# Fitting an antibody Fv to an ESAT-6-like protein

A helical surface crowded with acids, bases and amides poses a chemical problem: its polar groups give up water when covered, and a binder must compensate with well-placed partners and close packing. The target here was an ESAT-6-like protein from Chloroflexota. All structures and effects on binding were computed, and none was measured.

Target sequence: MTDEIRMDYGLMEDMSKTFQMSVEQLQDTLSAMQNVANELEDGALLGRGGDAFTEAIRNKLSPAISRLIEKFQELAEDVNKAMEDMRSADTSTERMY

Starting Fv: VH: EVQLQQSGAELVKPGASVKLSCTASGFSITFYYMHWVKQRPEQGLEWIGRIDSDDGDIKYDPKFQGKATITADTSSNSAYLQLSSLTSEDTAVYYCSRSPLFSALNYWGQGTLVTVSA VL: DIQMTQSPSSLSASLGGKVTITCKASQDVSIYLAWYQHKPGKGPRLLIHYIDRLQPGIPSRFSGSGSGRDYSFSISNLEPEDIATYYCLQYKSGLTFGGGTKLEIK

Predicted complex (target, then binder):
């Protein structure tokens, strides 16, 4: 039981780190995509094909990535909360006796 | 390439105000927190506060409430730090930095020296 | 308001050696701990975040460990370029730097 709780806690910690680092990667990707769209709109290389491309980035891909970021942030917060609850329960148990 | 370019050194008198700038390139500030950090001569680093320029949310360390005002301008991709009622305690290097949301400060500007002298 | 107590404030070591720096938080900071290198005339450089995750491009001779309130940072195989001041940062609630550790090489 205690060893299983420690193993689960370690896995939860790694999960939280993985979710947080994934959010960071997705934020970097989103920013890079917006920079590409801005550069294409500012440059002389845009035509009707370029307009469709920047519209797809801004109106389709960016919102989808933003939703994914939000879900990973929620997962990370849920894992962190569970870890905090497990630490509080362990401390309370030790103090009872 | 991610870069944060800060404005140049300032020599100012006590009681005055100063406004420092930090211009980002290679990323949009709307997707990150923009932070300001103070370092007094031969002292450690102190976090001043940060701004989320997407929704306008600003947080300050309590030590800097009333002293510092953080703003951002998304059209110029810049963050600003205004320091008011300057004293000798405000003589320091001021850094801007960015972080992903709820993350560590991962890129930093070169720092701006502010010297408050009569 | 989370306080970070960093030890030691300075240390001196030999090339090729190993040093360890510690930070103690006034309360649980979970995974939200980072380590920075700061050299005069430059902005700080992020080395490690989330306790033990190296930033891209940071050599593996830098390492971090810890949990809860007690965190450690180590540099092995010390090189001359490691002369700097090192800081921990907690970023769980607000942001608090440790007091810094000035590393000198004999």
């Amino acid at each position: 039981m205690t060893d299983e709780i420690r193993m689960d806690y370690g896995l939860m910690e790694d999960m939280s780190k993985t979710f947080q680092m994934s959010v960071e990667q997705l934020q970097d990707t989103l920013s890079a995509m917006q920079n590409v769209a801005n550069e294409l709109e500012d440059g002389a290389l845009l035509g009707r094909g370029g307009d469709a491309f920047t519209e797809a980035i801004r109106n389709k891909l960016s919102p989808a990535i933003s939703r994914l970021i939000e879900k990973f942030q929620e997962l990370a917060e849920d894992v962190n909360k569970a870890m905090e609850d497990m630490r509080s329960a362990d401390t309370s148990t030790e103090r009872m006796y | 390439e991610v870069q944060l370019q800060q404005s140049g050194a300032e020599l100012v008198k006590p009681g005055a105000s100063v406004k420092l700038s930090c211009t980002a390139s290679g990323f949009s500030i709307t997707f990150y927190y923009m932070h300001w950090v103070k370092q007094r001569p031969e002292q450690g680093l102190e976090w001043i506060g940060r701004i989320d320029s997407d929704d306008g949310d600003i947080k300050y360390d309590p030590k800097f409430q009333g002293k510092a005002t953080i703003t951002a301008d998304t059209s110029s991709n810049s963050a600003y730090l205004q320091l008011s009622s300057l004293t000798s305690e405000d003589t320091a290097v001021y850094y801007c930095s960015r972080s992903p949301l709820f993350s560590a400060l991962n890129y930093w500007g070169q720092g701006t020296l502010v010297t408050v002298s009569a | 308001d989370i306080q970070m107590t960093q030890s030691p404030s300075s240390l001196s070591a030999s090339l090729g050696g190993k040093v360890t720096i510690t930070c103690k938080a006034s309360q649980d900071v979970s995974i939200y701990l980072a380590w920075y290198q700061h050299k005069p005339g430059k902005g700080p450089r992020l080395l490690i975040h989330y306790i033990d995750r190296l930033q891209p491009g940071i050599p593996s001779r830098f390492s971090g460990s810890g949990s809860g309130r007690d965190y450690s940072f180590s540099i092995s195989n010390l090189e001359p370029e490691d002369i700097a001041t090192y800081y921990c940062l907690q970023y769980k609630s607000g942001l608090t730097f440790g007091g810094g550790t000035k590393l000198e090489i004999k």

HC and LC mark the binder's heavy and light chains, each numbered sequentially; residues without a chain label belong to the target. Each mutant was built on the parent, the best design so far.

## 1. LC Y50->Q/R53->K

Carrying LC Y50->Q/R53->K in CDR-L2, the binder was predicted to bind worse than the parent. LC Y50 had lain against K17, Q20, M21 and E24, hydrogen-bonding to E24, while LC R53 paired with D14. No reliable pose emerged. Lysine kept the charge, so losing the broad ring was the likelier cause.

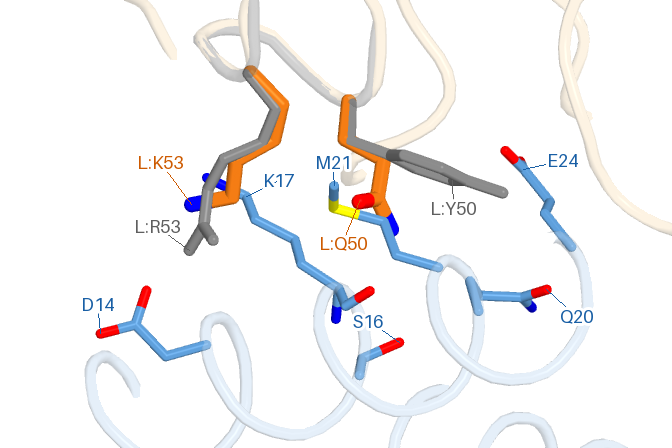
LC Y50->Q/R53->K on the parent's pose near D14, K17, M21 and E24, with old side chains gray, new ones orange and target residues blue. Dashes in these pictures mark polar contacts in a single prediction; the text counts only contacts that most of the models share.

## 2. HC Y32->S/F102->W

When HC Y32->S/F102->W was applied, modelled binding strengthened, making this the parent. Serine in CDR-H1 gave up the tyrosine's hydrogen bond to D28, and tryptophan in CDR-H3 only grazed Q73. The pose shifted, bringing HC F27 against S31 and HC S28 against Q34. That repositioning may have helped, but neither mutation could be credited separately.

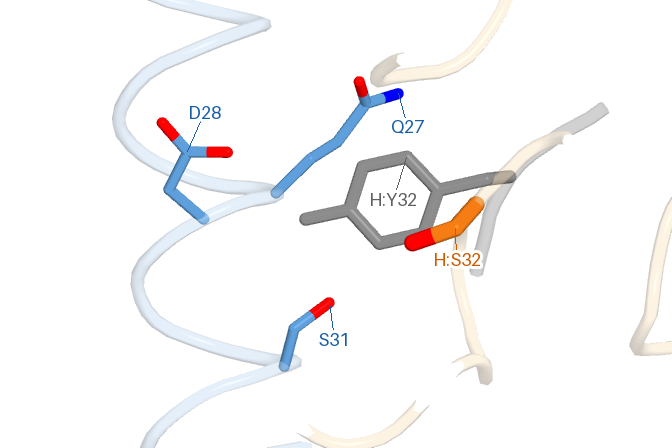
HC Y32->S beside D28 and S31.

## 3. LC I31->K

Following LC I31->K in CDR-L1, predicted binding was far worse. Isoleucine had nestled against E13, S16 and K17, and the mutant could not be placed with confidence. A compact, nonpolar side chain apparently suited this spot better than a long, charged one.

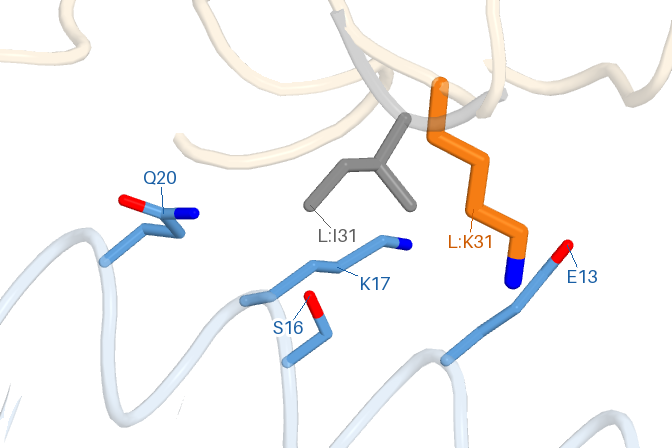
LC I31->K on the parent's pose near E13, S16 and K17.

## 4. HC F31->I / LC R53->E

With HC F31->I / LC R53->E, the binder was greatly impaired in predicted binding. HC F31 in CDR-H1 had rested on L30, and LC R53 had formed a salt bridge with D14. The mutant's pose was uncertain. Glutamate facing D14 could have been repelled, and the smaller isoleucine may have lost packing.

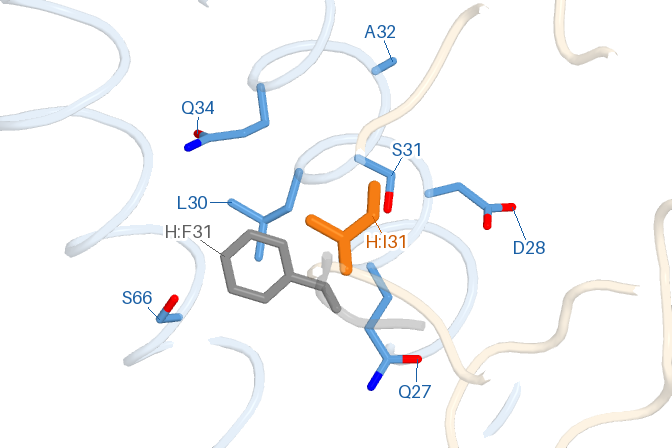
HC F31->I on the parent's pose near L30, S31 and Q34.

## 5. HC R98->H / LC D28->Y

When HC R98->H / LC D28->Y was introduced, computed binding weakened sharply. The original residues had formed salt bridges at opposite ends of the site, HC R98 (CDR-H3) with D28 and LC D28 (CDR-L1) with R87. No dependable pose remained, and the cost could not be divided between them.

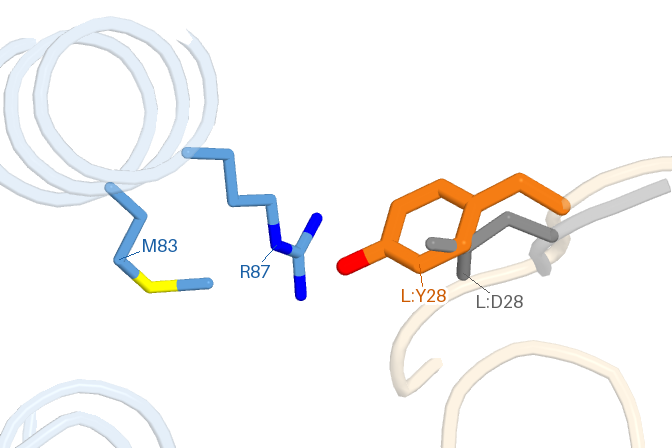
LC D28->Y on the parent's pose near M83 and R87.

## 6. HC P100->L / LC Y32->I

After HC P100->L / LC Y32->I, the target was predicted to be bound far more weakly. HC P100 in CDR-H3 had packed against E24 and Q27, and LC Y32 in CDR-L1 had hydrogen-bonded to Q20 and N80. The new arrangement was unresolved, but isoleucine had no hydroxyl to offer those amides.

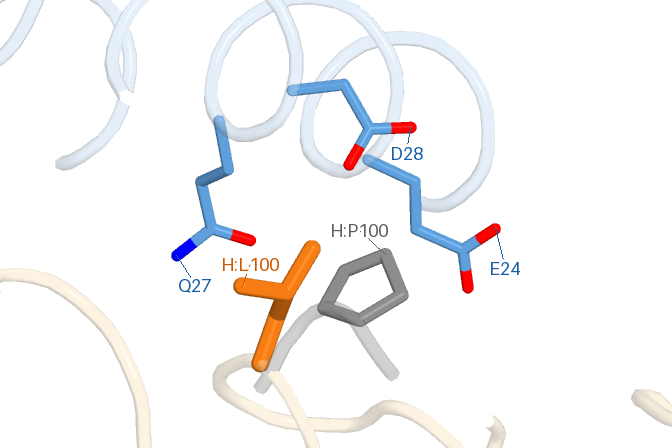
HC P100->L beside E24, Q27 and D28.

## 7. LC S30->N

Carrying LC S30->N in CDR-L1, the binder improved in predicted binding and became the parent. Serine had made no lasting contact. The longer asparagine packed against N80 and hydrogen-bonded to its backbone and to E84, plausibly explaining the gain. LC K92 also regained a salt bridge with E84.

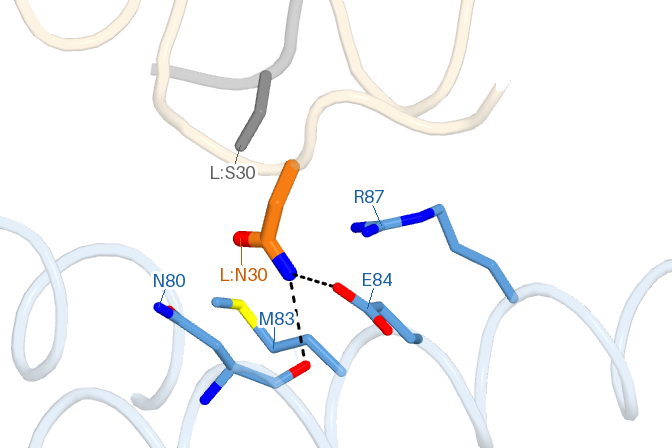
LC S30->N beside N80 and E84.

## 8. HC P100->Q/Y107->R

When HC P100->Q/Y107->R was applied in CDR-H3, modelled binding fell steeply. Proline had sat against E24 and Q27, whereas HC Y107 had only brushed D28. No convincing pose was found. Flexible glutamine may have been a poor substitute for a ring, though the arginine could also have been responsible.

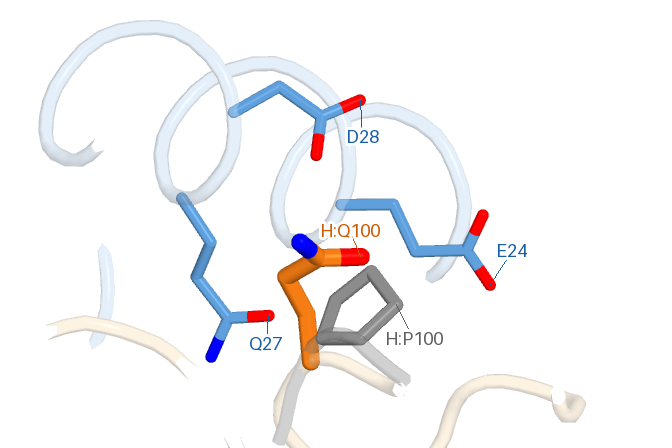
HC P100->Q on the parent's pose near E24, Q27 and D28.

## 9. LC D28->S/Y32->K

Following LC D28->S/Y32->K in CDR-L1, the target was expected to be bound less well. Serine lost the salt bridge to R87, and lysine scarcely reached Q20, giving up the tyrosine's hydrogen bonds to Q20 and N80. LC N30 also let go of N80 and E84, suggesting that it depended on its neighbours for positioning.

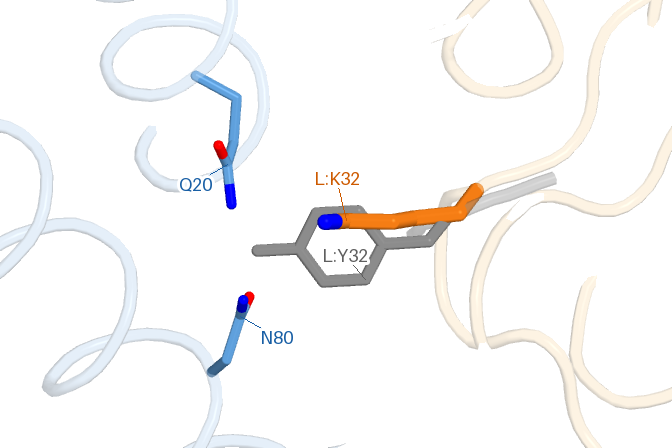
LC Y32->K beside Q20 and N80.

## 10. LC I31->N/I51->H

With LC I31->N/I51->H, the binder was severely impaired in computed binding. LC I31 had packed against S16, K17 and Q20, and LC I51 in CDR-L2 against K17. The pose became unreliable. Both replacements were more polar, perhaps a poor match for the hydrocarbon stem of K17.

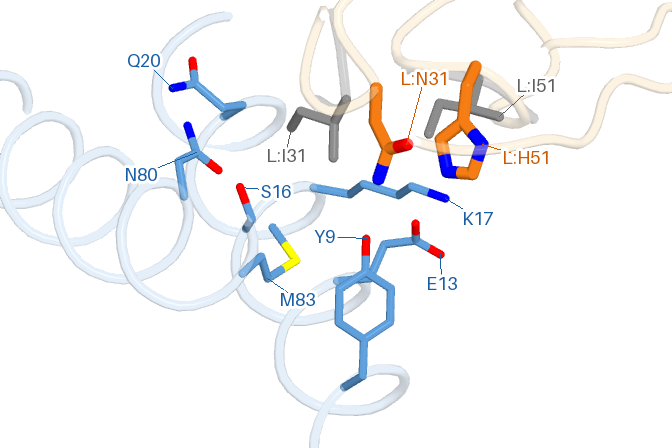
LC I31->N/I51->H on the parent's pose near S16, K17 and Q20.

## 11. HC S32->Y/P100->H

When HC S32->Y/P100->H was made, predicted binding strengthened, and the mutant became the parent. The restored tyrosine again hydrogen-bonded to D28 and packed against S31. Histidine kept proline's contacts with E24 and Q27 and added hydrogen bonds to D28 and the E24 backbone, while HC R98 lost its salt bridge. A ring able to donate hydrogen bonds seemed to suit this acidic patch, though the tyrosine may have shared the credit.

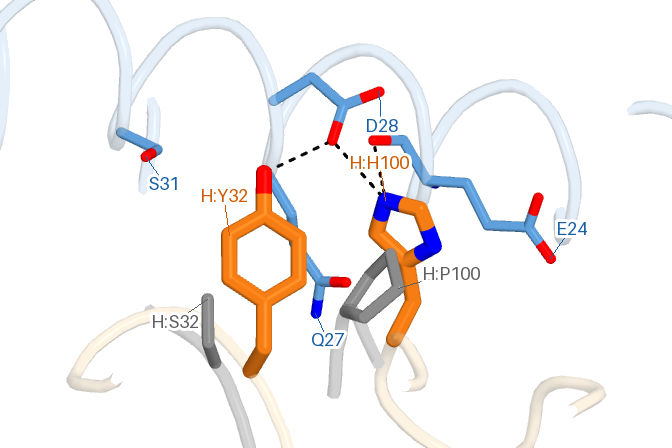
HC S32->Y/P100->H beside E24, Q27, D28 and S31.

## 12. HC S103->L / LC I31->F

Following HC S103->L / LC I31->F, modelled binding was much poorer. HC S103 in CDR-H3 had hydrogen-bonded to E24, and LC I31 had fitted against S16 and K17. No trustworthy pose resulted. Leucine could not supply that bond, and phenylalanine may have been too bulky.

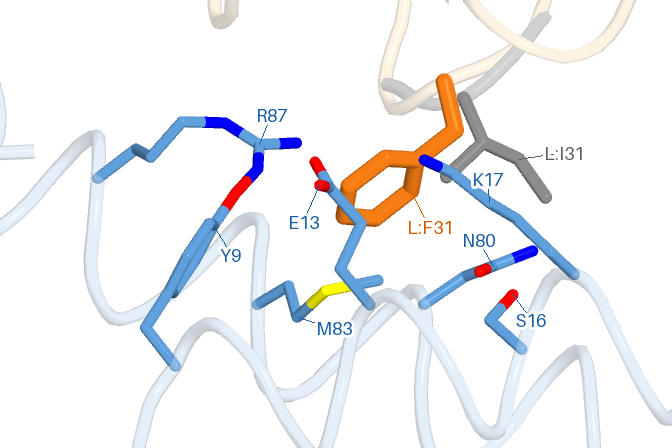
LC I31->F on the parent's pose near E13, S16 and K17.

## 13. HC Y32->F / LC Y32->W

Carrying HC Y32->F / LC Y32->W, the binder was predicted to bind far worse. The tyrosines had hydrogen-bonded to D28 and N80, respectively, and the mutant had no well-defined pose. Since HC S32 had been tolerated without the D28 bond, suspicion fell more on the larger ring at LC 32.

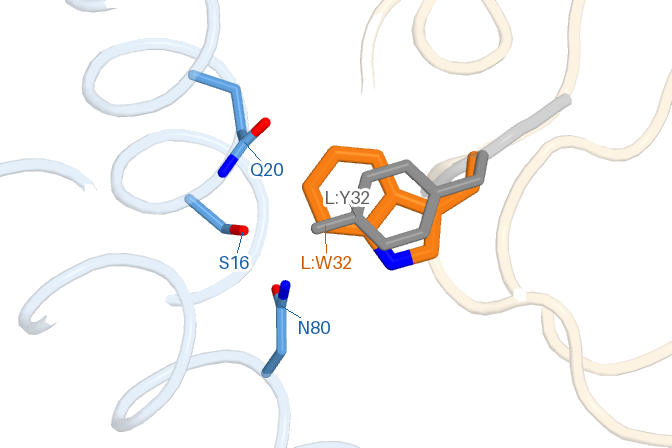
LC Y32->W on the parent's pose near Q20 and N80.

## 14. HC R98->K / LC R53->I

When HC R98->K / LC R53->I was applied, computed binding improved, and both mutations were kept. Neither residue at HC 98 held a steady contact. LC I53 still packed against K17 and M21, losing the D14 salt bridge but also removing a positive charge beside K17. That trade may have been favorable, although it was never tested alone.

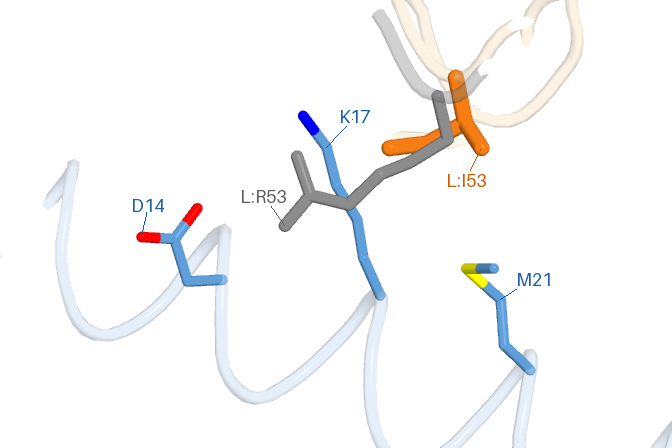
LC R53->I beside D14, K17 and M21.

## 15. LC Y32->L/Y50->E

After LC Y32->L/Y50->E, the target was expected to be bound much less well. The two rings had covered Q20, with hydrogen bonds from LC Y32 to Q20 and N80 and from LC Y50 to E24. The pose was left in doubt. Both rings were gone, and glutamate probably brought like charge toward E24.

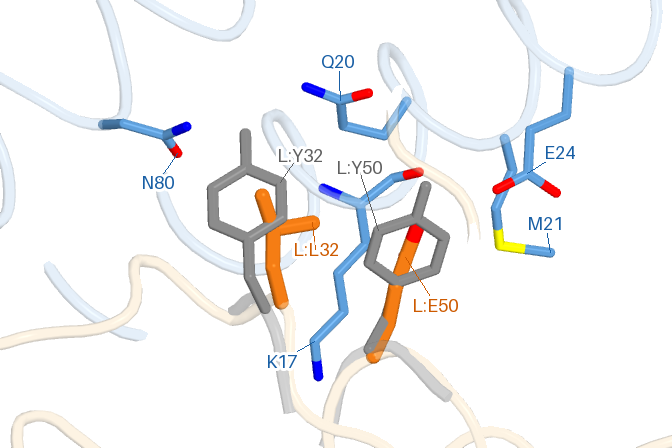
LC Y32->L/Y50->E on the parent's pose near Q20, M21, E24 and N80.

## 16. HC Y32->N / LC I31->Y

With HC Y32->N / LC I31->Y, the binder was heavily impaired in predicted binding. HC N32 lost the D28 hydrogen bond and hardly met S31. LC Y31 left the S16/K17/Q20 patch for N80 and M83, and LC N30 lost its bond to the N80 backbone, suggesting that the ring did not fit isoleucine's place.

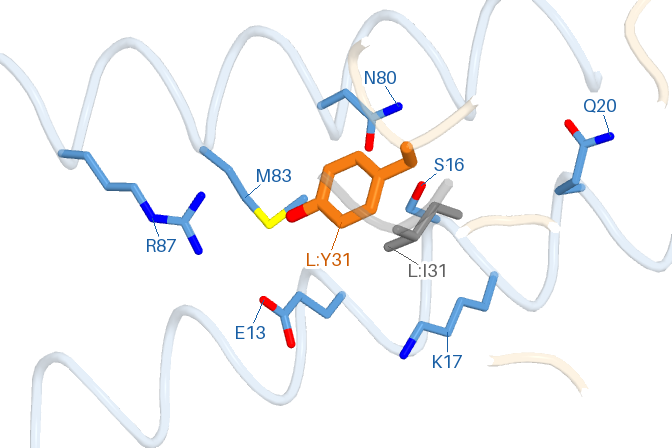
LC I31->Y among S16, K17, Q20, N80 and M83.

## What the predictions favored

Mutant 14 was the best overall, with a confidently modelled interface and far better predicted binding than the start. It carried HC R98->K/P100->H/F102->W and LC S30->N/R53->I.

Final Fv: VH: EVQLQQSGAELVKPGASVKLSCTASGFSITFYYMHWVKQRPEQGLEWIGRIDSDDGDIKYDPKFQGKATITADTSSNSAYLQLSSLTSEDTAVYYCSKSHLWSALNYWGQGTLVTVSA VL: DIQMTQSPSSLSASLGGKVTITCKASQDVNIYLAWYQHKPGKGPRLLIHYIDILQPGIPSRFSGSGSGRDYSFSISNLEPEDIATYYCLQYKSGLTFGGGTKLEIK

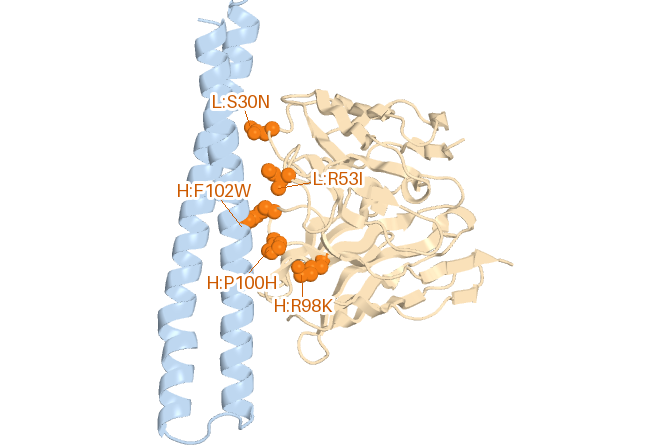
The final complex, with the target pale blue, the binder pale orange and side chains that differ from the start as orange spheres.

The predictions favored tyrosines at LC 32 and LC 50, packing around Q20 while hydrogen-bonding to N80 and E24. They favored compact nonpolar residues against K17, at LC 31 and probably LC 53, and an amide at LC 30 reaching N80 and E84. Along E24, Q27 and D28, the preferred set was neutral hydrogen-bond donors: HC H100, HC S103 and, less strictly, HC Y32. LC D28, D52 and K92 supplied countercharges for R87, K17 and E84.

Mutants fared poorly whenever they replaced either LC tyrosine, put a charged, polar or aromatic residue at LC 31, or placed glutamate near D14 or E24. Most carried paired mutations, so the firmest predicted lessons came from the single ones: keep LC I31 and use LC N30.